# Editing a nanobody against an HsdR N-terminal domain

The nanobody covered one face of a helix and the neighboring loops on its target, a bacterial type I restriction enzyme HsdR N-terminal domain-containing protein. All structures and outcomes here were predicted, and none was measured.

Target sequence: MIEIVEKDTIFYENITRGIENNLISFSEDGNRIVYNCSRNYSTSFKNPEEKVRASYFVELVLDYLYPKEKIDIEVKVERRTPDDRADIVVYEDEKLKSPFLVVETKKMNFRF

Starting nanobody (VHH): QVKLEESGGGSVQTGGSLRLTCAASGRTFNILIMGWFRQAPGKEREFVSGIRRSTSEKGYADSVKGRFTISRDNAKNTVDLQMNSLKPEDTAIYYCAATLIPGDFGELQYAKYWGQGTQVTVSS

Co-folded model of the target and the binder:
């Protein structure tokens, strides 16, 4: 049998690993996700792009070994537009003052 | 981890009935959706039925609607599939699946947790 690995399969495997490692959780009705990062950040899980962000958050912690305490989600970023937000920010330390890595799951890479 | 174990398979004549049970064990409180797939020889595994933990919303493949009924017992962590009016084309290995991830019943095909399957054979 030829096994075909698809992009969605990888996202589901990562999100499952995240749940098993207490990095993320879902509300009982499945409509909200909680990221157990530097804080407990909750948002709607109805947007398909949230699956991508959840998957990448899990990879950052489990595969790239960034401590969850140095990661924040949906971070206001001082840019050209006041409402710009970064999807994920990894900081240099747990004080969350010095960004090290910025991830935009829908846009081009964004660097400091 | 979640472990799934199917039971209730067997042989029956056309028009007969069988009841399949899937027992979940381990960290079952995280399960959001459970359901059944089947795979006949030479065919791809196909969705049969699913049930949501929170709402008890149920889904069925068109080929089994009106004949199959899915139900659950959260206290026992089991899901049953009552199969009535069985036909030879229902012959397959039936697999239980469970996912921790919200989504449509069709996305249950991406579930991480699967049972080993139970054979159902419907003779003419």

Residues are numbered sequentially, without an antibody numbering scheme. Each design edited the baseline, the best nanobody up to that point, and was compared with it.

## Proline 102 to asparagine

In the binder's CDR3, Pro102 rested against target Phe26, Gly30 and Phe45. Replacing it with asparagine was predicted to be harmless, but the baseline kept proline. Asn102 left the aromatic rings and hydrogen-bonded to target Asn31 and the Asp29 backbone, perhaps offsetting the lost packing.

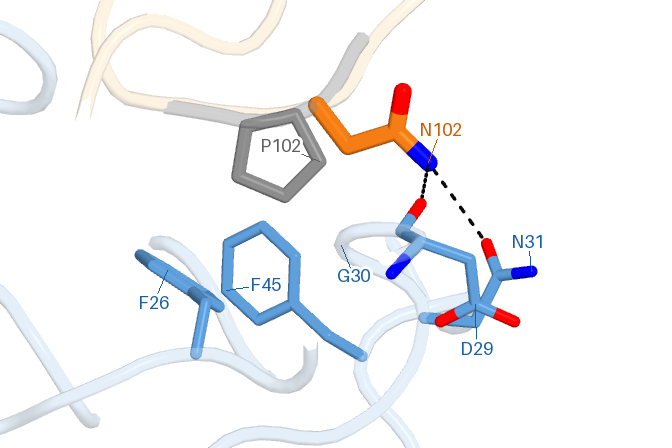
Proline 102 (gray) to asparagine (orange), with target residues including Phe26, Asn31 and Phe45 in blue. The close-ups each come from a single predicted structure, whose polar contacts are dashed; only those that persist from model to model count as bonds in the text.

## Lysine 58 to threonine and alanine 111 to tyrosine

Neither Lys58 in CDR2 nor Ala111 in CDR3 touched the target consistently. Predicted affinity was essentially unchanged, and the edits were dropped. The replacements also made no lasting contact, while binder Glu107 let go of target Tyr12 at no evident cost.

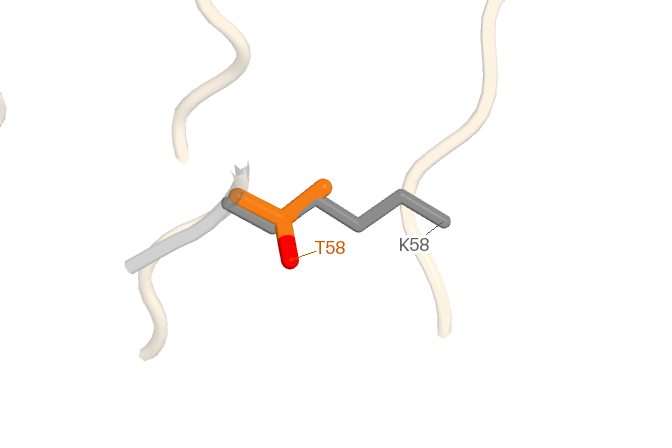
Lysine 58 to threonine, with no target residue near enough to draw.

## Leucine 100 to isoleucine

Leu100 in CDR3 leaned on target Ile19. With isoleucine there, predicted affinity was lower, and the nanobody could not be placed reliably. Both residues are hydrophobic, so branching next to the backbone may have disturbed the loop.

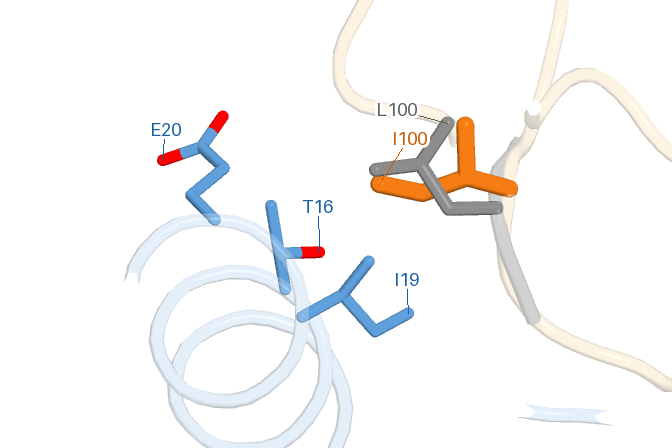
Leucine 100 to isoleucine, beside target Thr16, Ile19 and Glu20.

## Leucine 100 to glutamate and tyrosine 110 to histidine

Leu100 met target Ile19, while Tyr110, also in CDR3, lay against target Asp8 and Tyr12. The pair was predicted to be harmful. Glu100 only grazed Ile19 and Phe26, His110 retained just Tyr12, and binder Tyr113 lost its hydrogen bond to target Glu20. A charge beside nonpolar Ile19 was a plausible cause, though the edits were not separated.

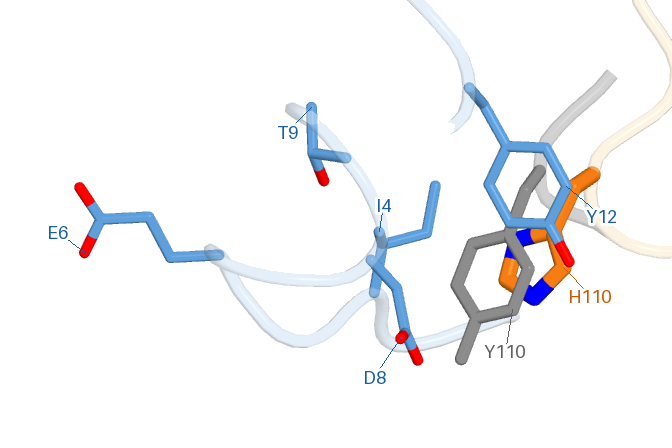
Tyrosine 110 to histidine, near target Ile4, Asp8, Thr9 and Tyr12.

## Proline 102 to phenylalanine

This design put an aromatic ring where Pro102 met target Phe26, Gly30 and Phe45. Predicted affinity was much lower, and no dependable binding mode emerged. The site was probably too tight for phenylalanine.

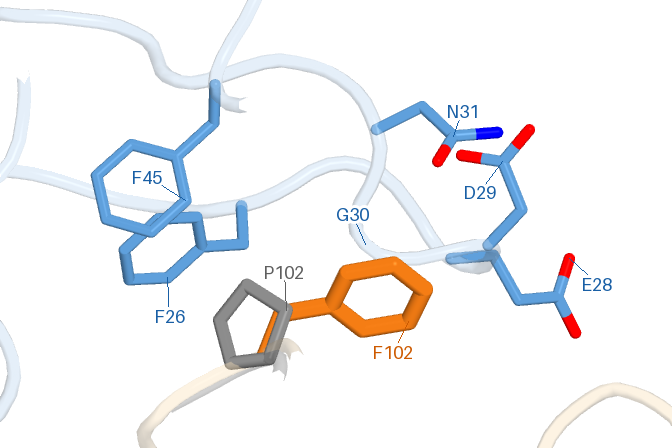
Proline 102 to phenylalanine, overlaid on the baseline pose near target Phe26, Gly30 and Phe45.

## Lysine 112 to arginine

Lys112 in CDR3 touched target Thr16 and formed a salt bridge with Glu20. Arginine left predicted affinity about level and was not adopted. It reproduced both interactions, suggesting that either positive side chain served.

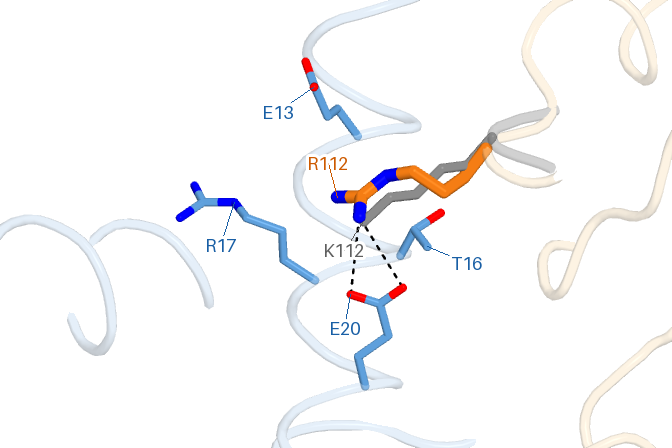
Lysine 112 to arginine, beside target Thr16 and Glu20.

## Arginine 27 to glutamine

Arg27 in CDR1 only brushed target Glu20 and Asn22. The edit was predicted to be harmless, and the baseline stayed as it was. Gln27 made no stable contact, but there had apparently been little to lose.

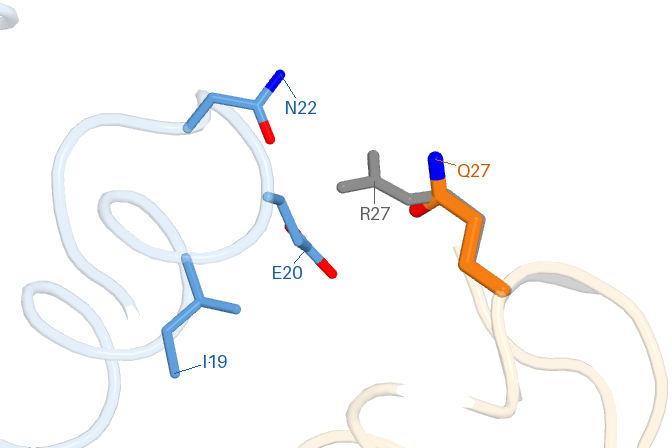
Arginine 27 to glutamine, near target Ile19, Glu20 and Asn22.

## Isoleucine 101 to tyrosine and tyrosine 110 to asparagine

Ile101 in CDR3 nestled against target Tyr12 and Ile15, and Tyr110 against Asp8 and Tyr12. Together the edits gave lower predicted affinity and an uncertain pose. Crowding at 101 or lost nonpolar surface at 110 could have been responsible.

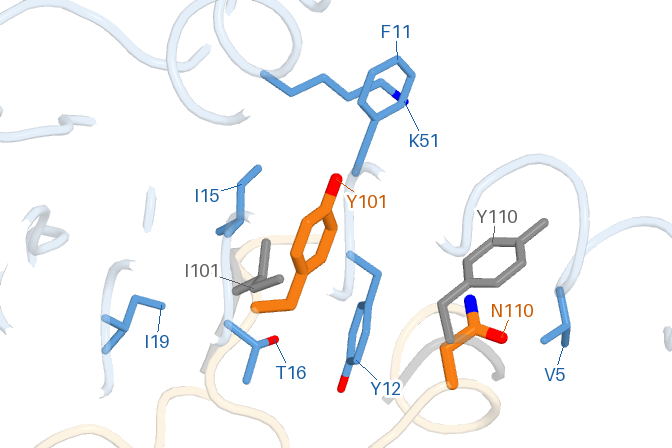
Isoleucine 101 to tyrosine and tyrosine 110 to asparagine, with target residues including Tyr12, Ile15 and Lys51.

## Leucine 100 to valine

Here a shorter side chain replaced Leu100, the neighbor of target Ile19. Valine was predicted to be harmful, and the complex had no trustworthy arrangement. Like isoleucine, valine branches at its first side-chain carbon, strengthening the suspicion that this shape fitted poorly.

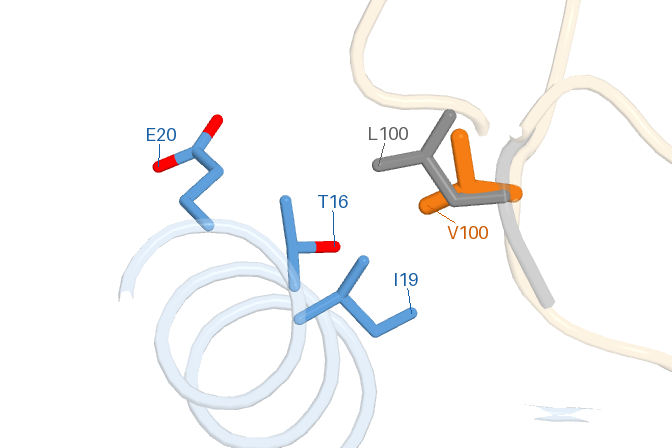
Leucine 100 to valine, beside target Thr16, Ile19 and Glu20.

## Serine 54 to glycine and isoleucine 101 to asparagine

Ser54 in CDR2 touched target Glu28, and Ile101 contacted Tyr12 and Ile15. This design had lower predicted affinity. Gly54 scarcely reached the target, while Asn101 kept its neighbors and added hydrogen bonds to Thr16 and the Tyr12 backbone. Those bonds may not have repaid the cost of burying a polar group, although glycine could also have contributed.

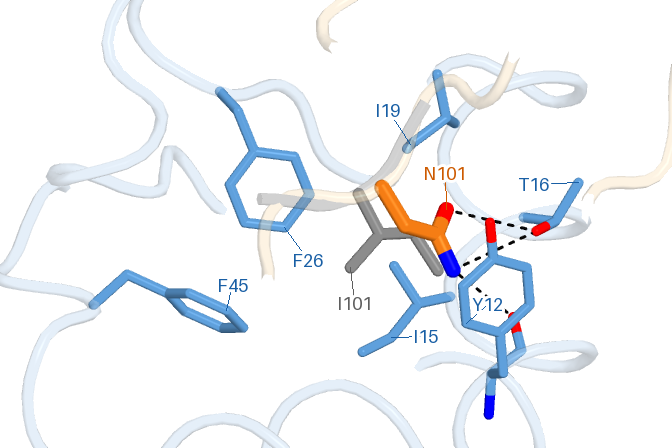
Isoleucine 101 to asparagine, near target Tyr12, Ile15 and Thr16.

## Leucine 100 to tyrosine and isoleucine 101 to valine

Between them, Leu100 and Ile101 covered target Ile19, Tyr12 and Ile15. Predicted affinity was higher, and this design became the baseline. Tyr100 spanned Ile19 and Glu20, while Val101 preserved the Tyr12 and Ile15 contacts. Binder Arg27 gained hydrogen bonds to target Asn22 and the Ile19 backbone, and binder Thr99 replaced Glu107 as the hydrogen-bond partner of Tyr12. The broad ring may have seated the loops better, but neither edit was tested alone.

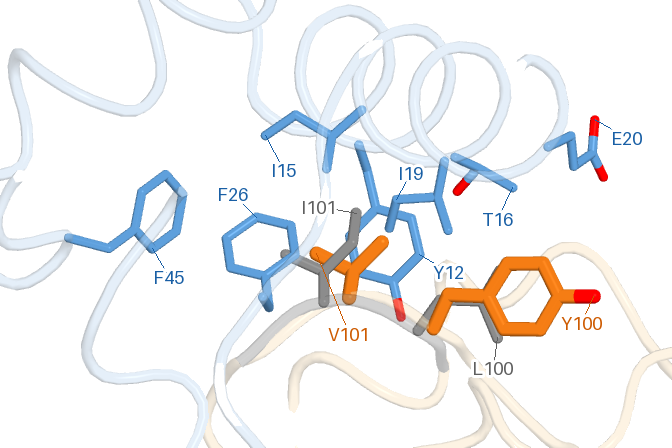
Leucine 100 to tyrosine and isoleucine 101 to valine, with target Tyr12, Ile15, Ile19 and Glu20.

## Proline 102 to asparagine, alongside Tyr100 and Val101

In the new baseline, Pro102 still sat against target Phe26, Gly30 and Phe45. This time asparagine was predicted to be harmful. It hydrogen-bonded to target Asn31 and the Gly30 backbone but again left the rings, and binder Thr99 ceded Tyr12 to Glu107. The revised loop may have depended more on proline's rigidity.

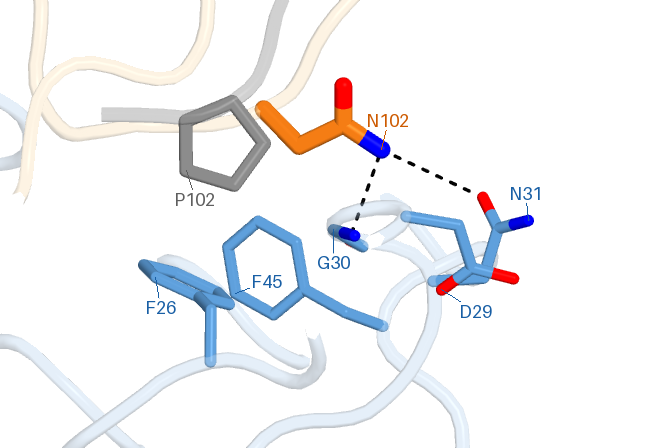
Proline 102 to asparagine, near target Phe26, Gly30, Asn31 and Phe45.

## Threonine 99 to isoleucine and tyrosine 110 to glutamate

Both CDR3 residues touched target Tyr12, with Thr99 also hydrogen-bonding to it. Predicted affinity came out far lower, and the docking was unreliable. Isoleucine could not supply that bond, and glutamate brought negative charge near target Asp8, so either might have hurt.

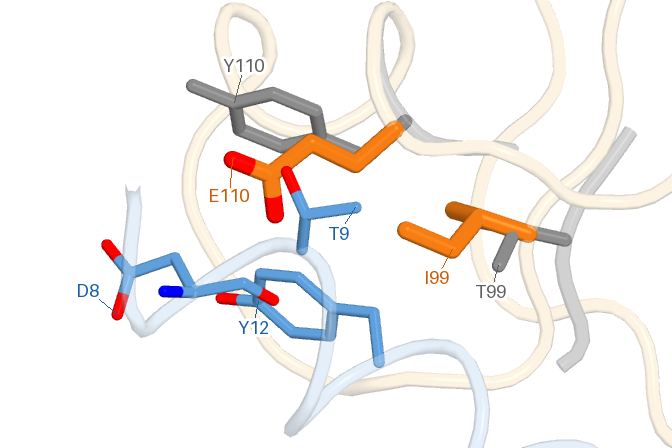
Threonine 99 to isoleucine and tyrosine 110 to glutamate, by target Asp8, Thr9 and Tyr12.

## Tyrosine 100 to threonine

Tyr100 lay across target Ile19 and Glu20. Threonine lowered predicted affinity. It reached only Ile19, and binder Arg27 lost its hydrogen bonds to the target backbone there, despite a new salt bridge elsewhere between binder Arg53 and target Glu28. With Val101 unchanged, this suggested that the ring mattered, and it fitted the earlier trouble with branching next to the backbone.

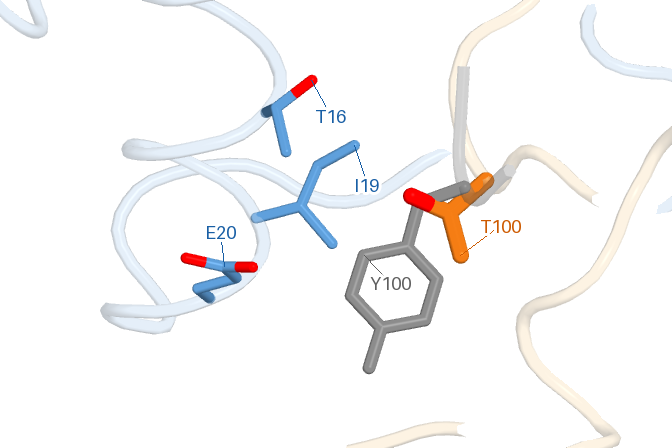
Tyrosine 100 to threonine, beside target Thr16, Ile19 and Glu20.

## Serine 54 to asparagine and valine 101 to aspartate

Ser54 touched target Glu28 and hydrogen-bonded to its backbone, while Val101 met Tyr12 and Ile15. The combination was predicted to be harmful. Asn54 lost steady contact, and Asp101 gave up Ile15 while forming a salt bridge with target Lys51. That bridge apparently could not compensate for the combined losses.

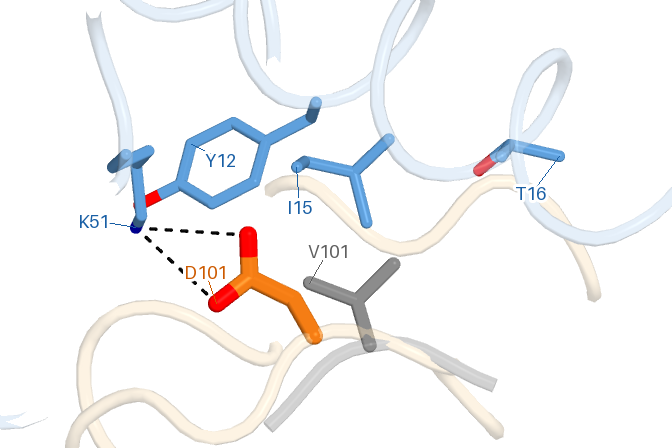
Valine 101 to aspartate, near target Tyr12, Ile15 and Lys51.

## Valine 101 to leucine and proline 102 to glutamate

Val101 and Pro102 occupied the largely nonpolar patch formed by target Tyr12, Ile15, Phe26, Gly30 and Phe45. Much lower predicted affinity followed, with no well-defined pose. Glutamate among aromatic rings and near acidic Asp29 was a likely problem, though leucine may also have fitted badly.

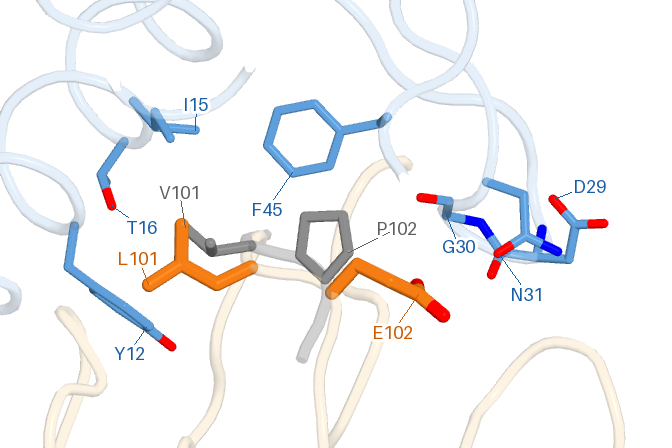
Valine 101 to leucine and proline 102 to glutamate, overlaid on the baseline pose near target Tyr12, Ile15, Asp29 and Phe45.

## Tyrosine 110 to leucine

In this baseline, Tyr110 rested only on target Tyr12. Leucine was predicted to be helpful and was carried forward. It contacted Ile4, Asp8, Thr9 and Tyr12, while binder Glu107 gained a salt bridge with target Lys51. A compact nonpolar side chain probably settled against the helix more closely than the ring had.

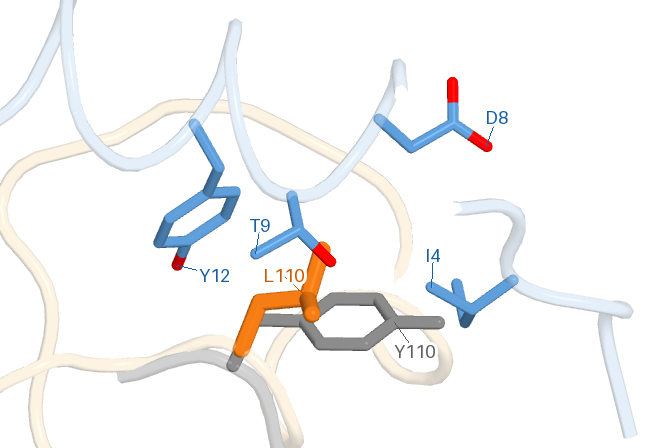
Tyrosine 110 to leucine, against target Ile4, Asp8, Thr9 and Tyr12.

## The resulting nanobody

The best design combined leucine 100 to tyrosine, isoleucine 101 to valine and tyrosine 110 to leucine. Its predicted affinity was far higher than at the start, and its interface was modelled with confidence.

Final sequence: QVKLEESGGGSVQTGGSLRLTCAASGRTFNILIMGWFRQAPGKEREFVSGIRRSTSEKGYADSVKGRFTISRDNAKNTVDLQMNSLKPEDTAIYYCAATYVPGDFGELQLAKYWGQGTQVTVSS

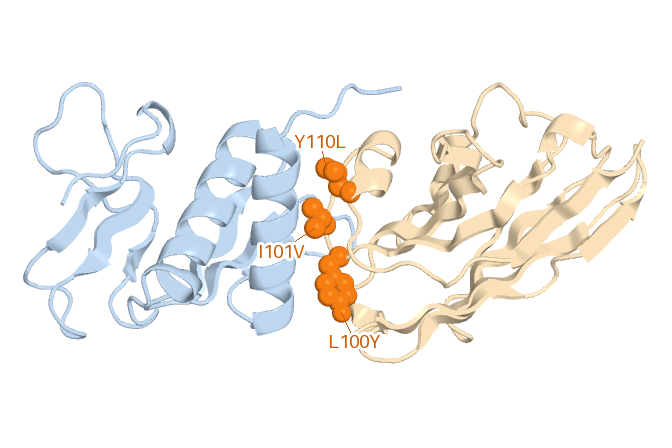
The final complex, with the target pale blue, the binder pale orange and the changed side chains as orange spheres.

## What the predictions favored on this target

The predictions favored a CDR3 that laid well-fitting nonpolar side chains along the helix and adjacent loop. That meant an aromatic ring at binder position 100 over target Ile19 and Glu20, valine at 101 against Tyr12 and Ile15, proline at 102 against Phe26 and Phe45, and leucine at 110 between Ile4 and Tyr12.

Polar contacts bordered this core. Binder Thr99 hydrogen-bonded to target Tyr12, Arg27 to Asn22 and the nearby backbone, and Tyr113 to Glu20. Binder Glu107 paired with target Lys51, and either lysine or arginine at 112 paired with Glu20.

The predictions disfavored isoleucine, valine or threonine at 100 and phenylalanine at 102. Every design with an acidic residue at 100, 101, 102 or 110 also had lower predicted affinity, though each carried a second edit. Trading core packing for hydrogen bonds or salt bridges never raised predicted affinity, and an edit tolerated in one baseline could be costly in the next.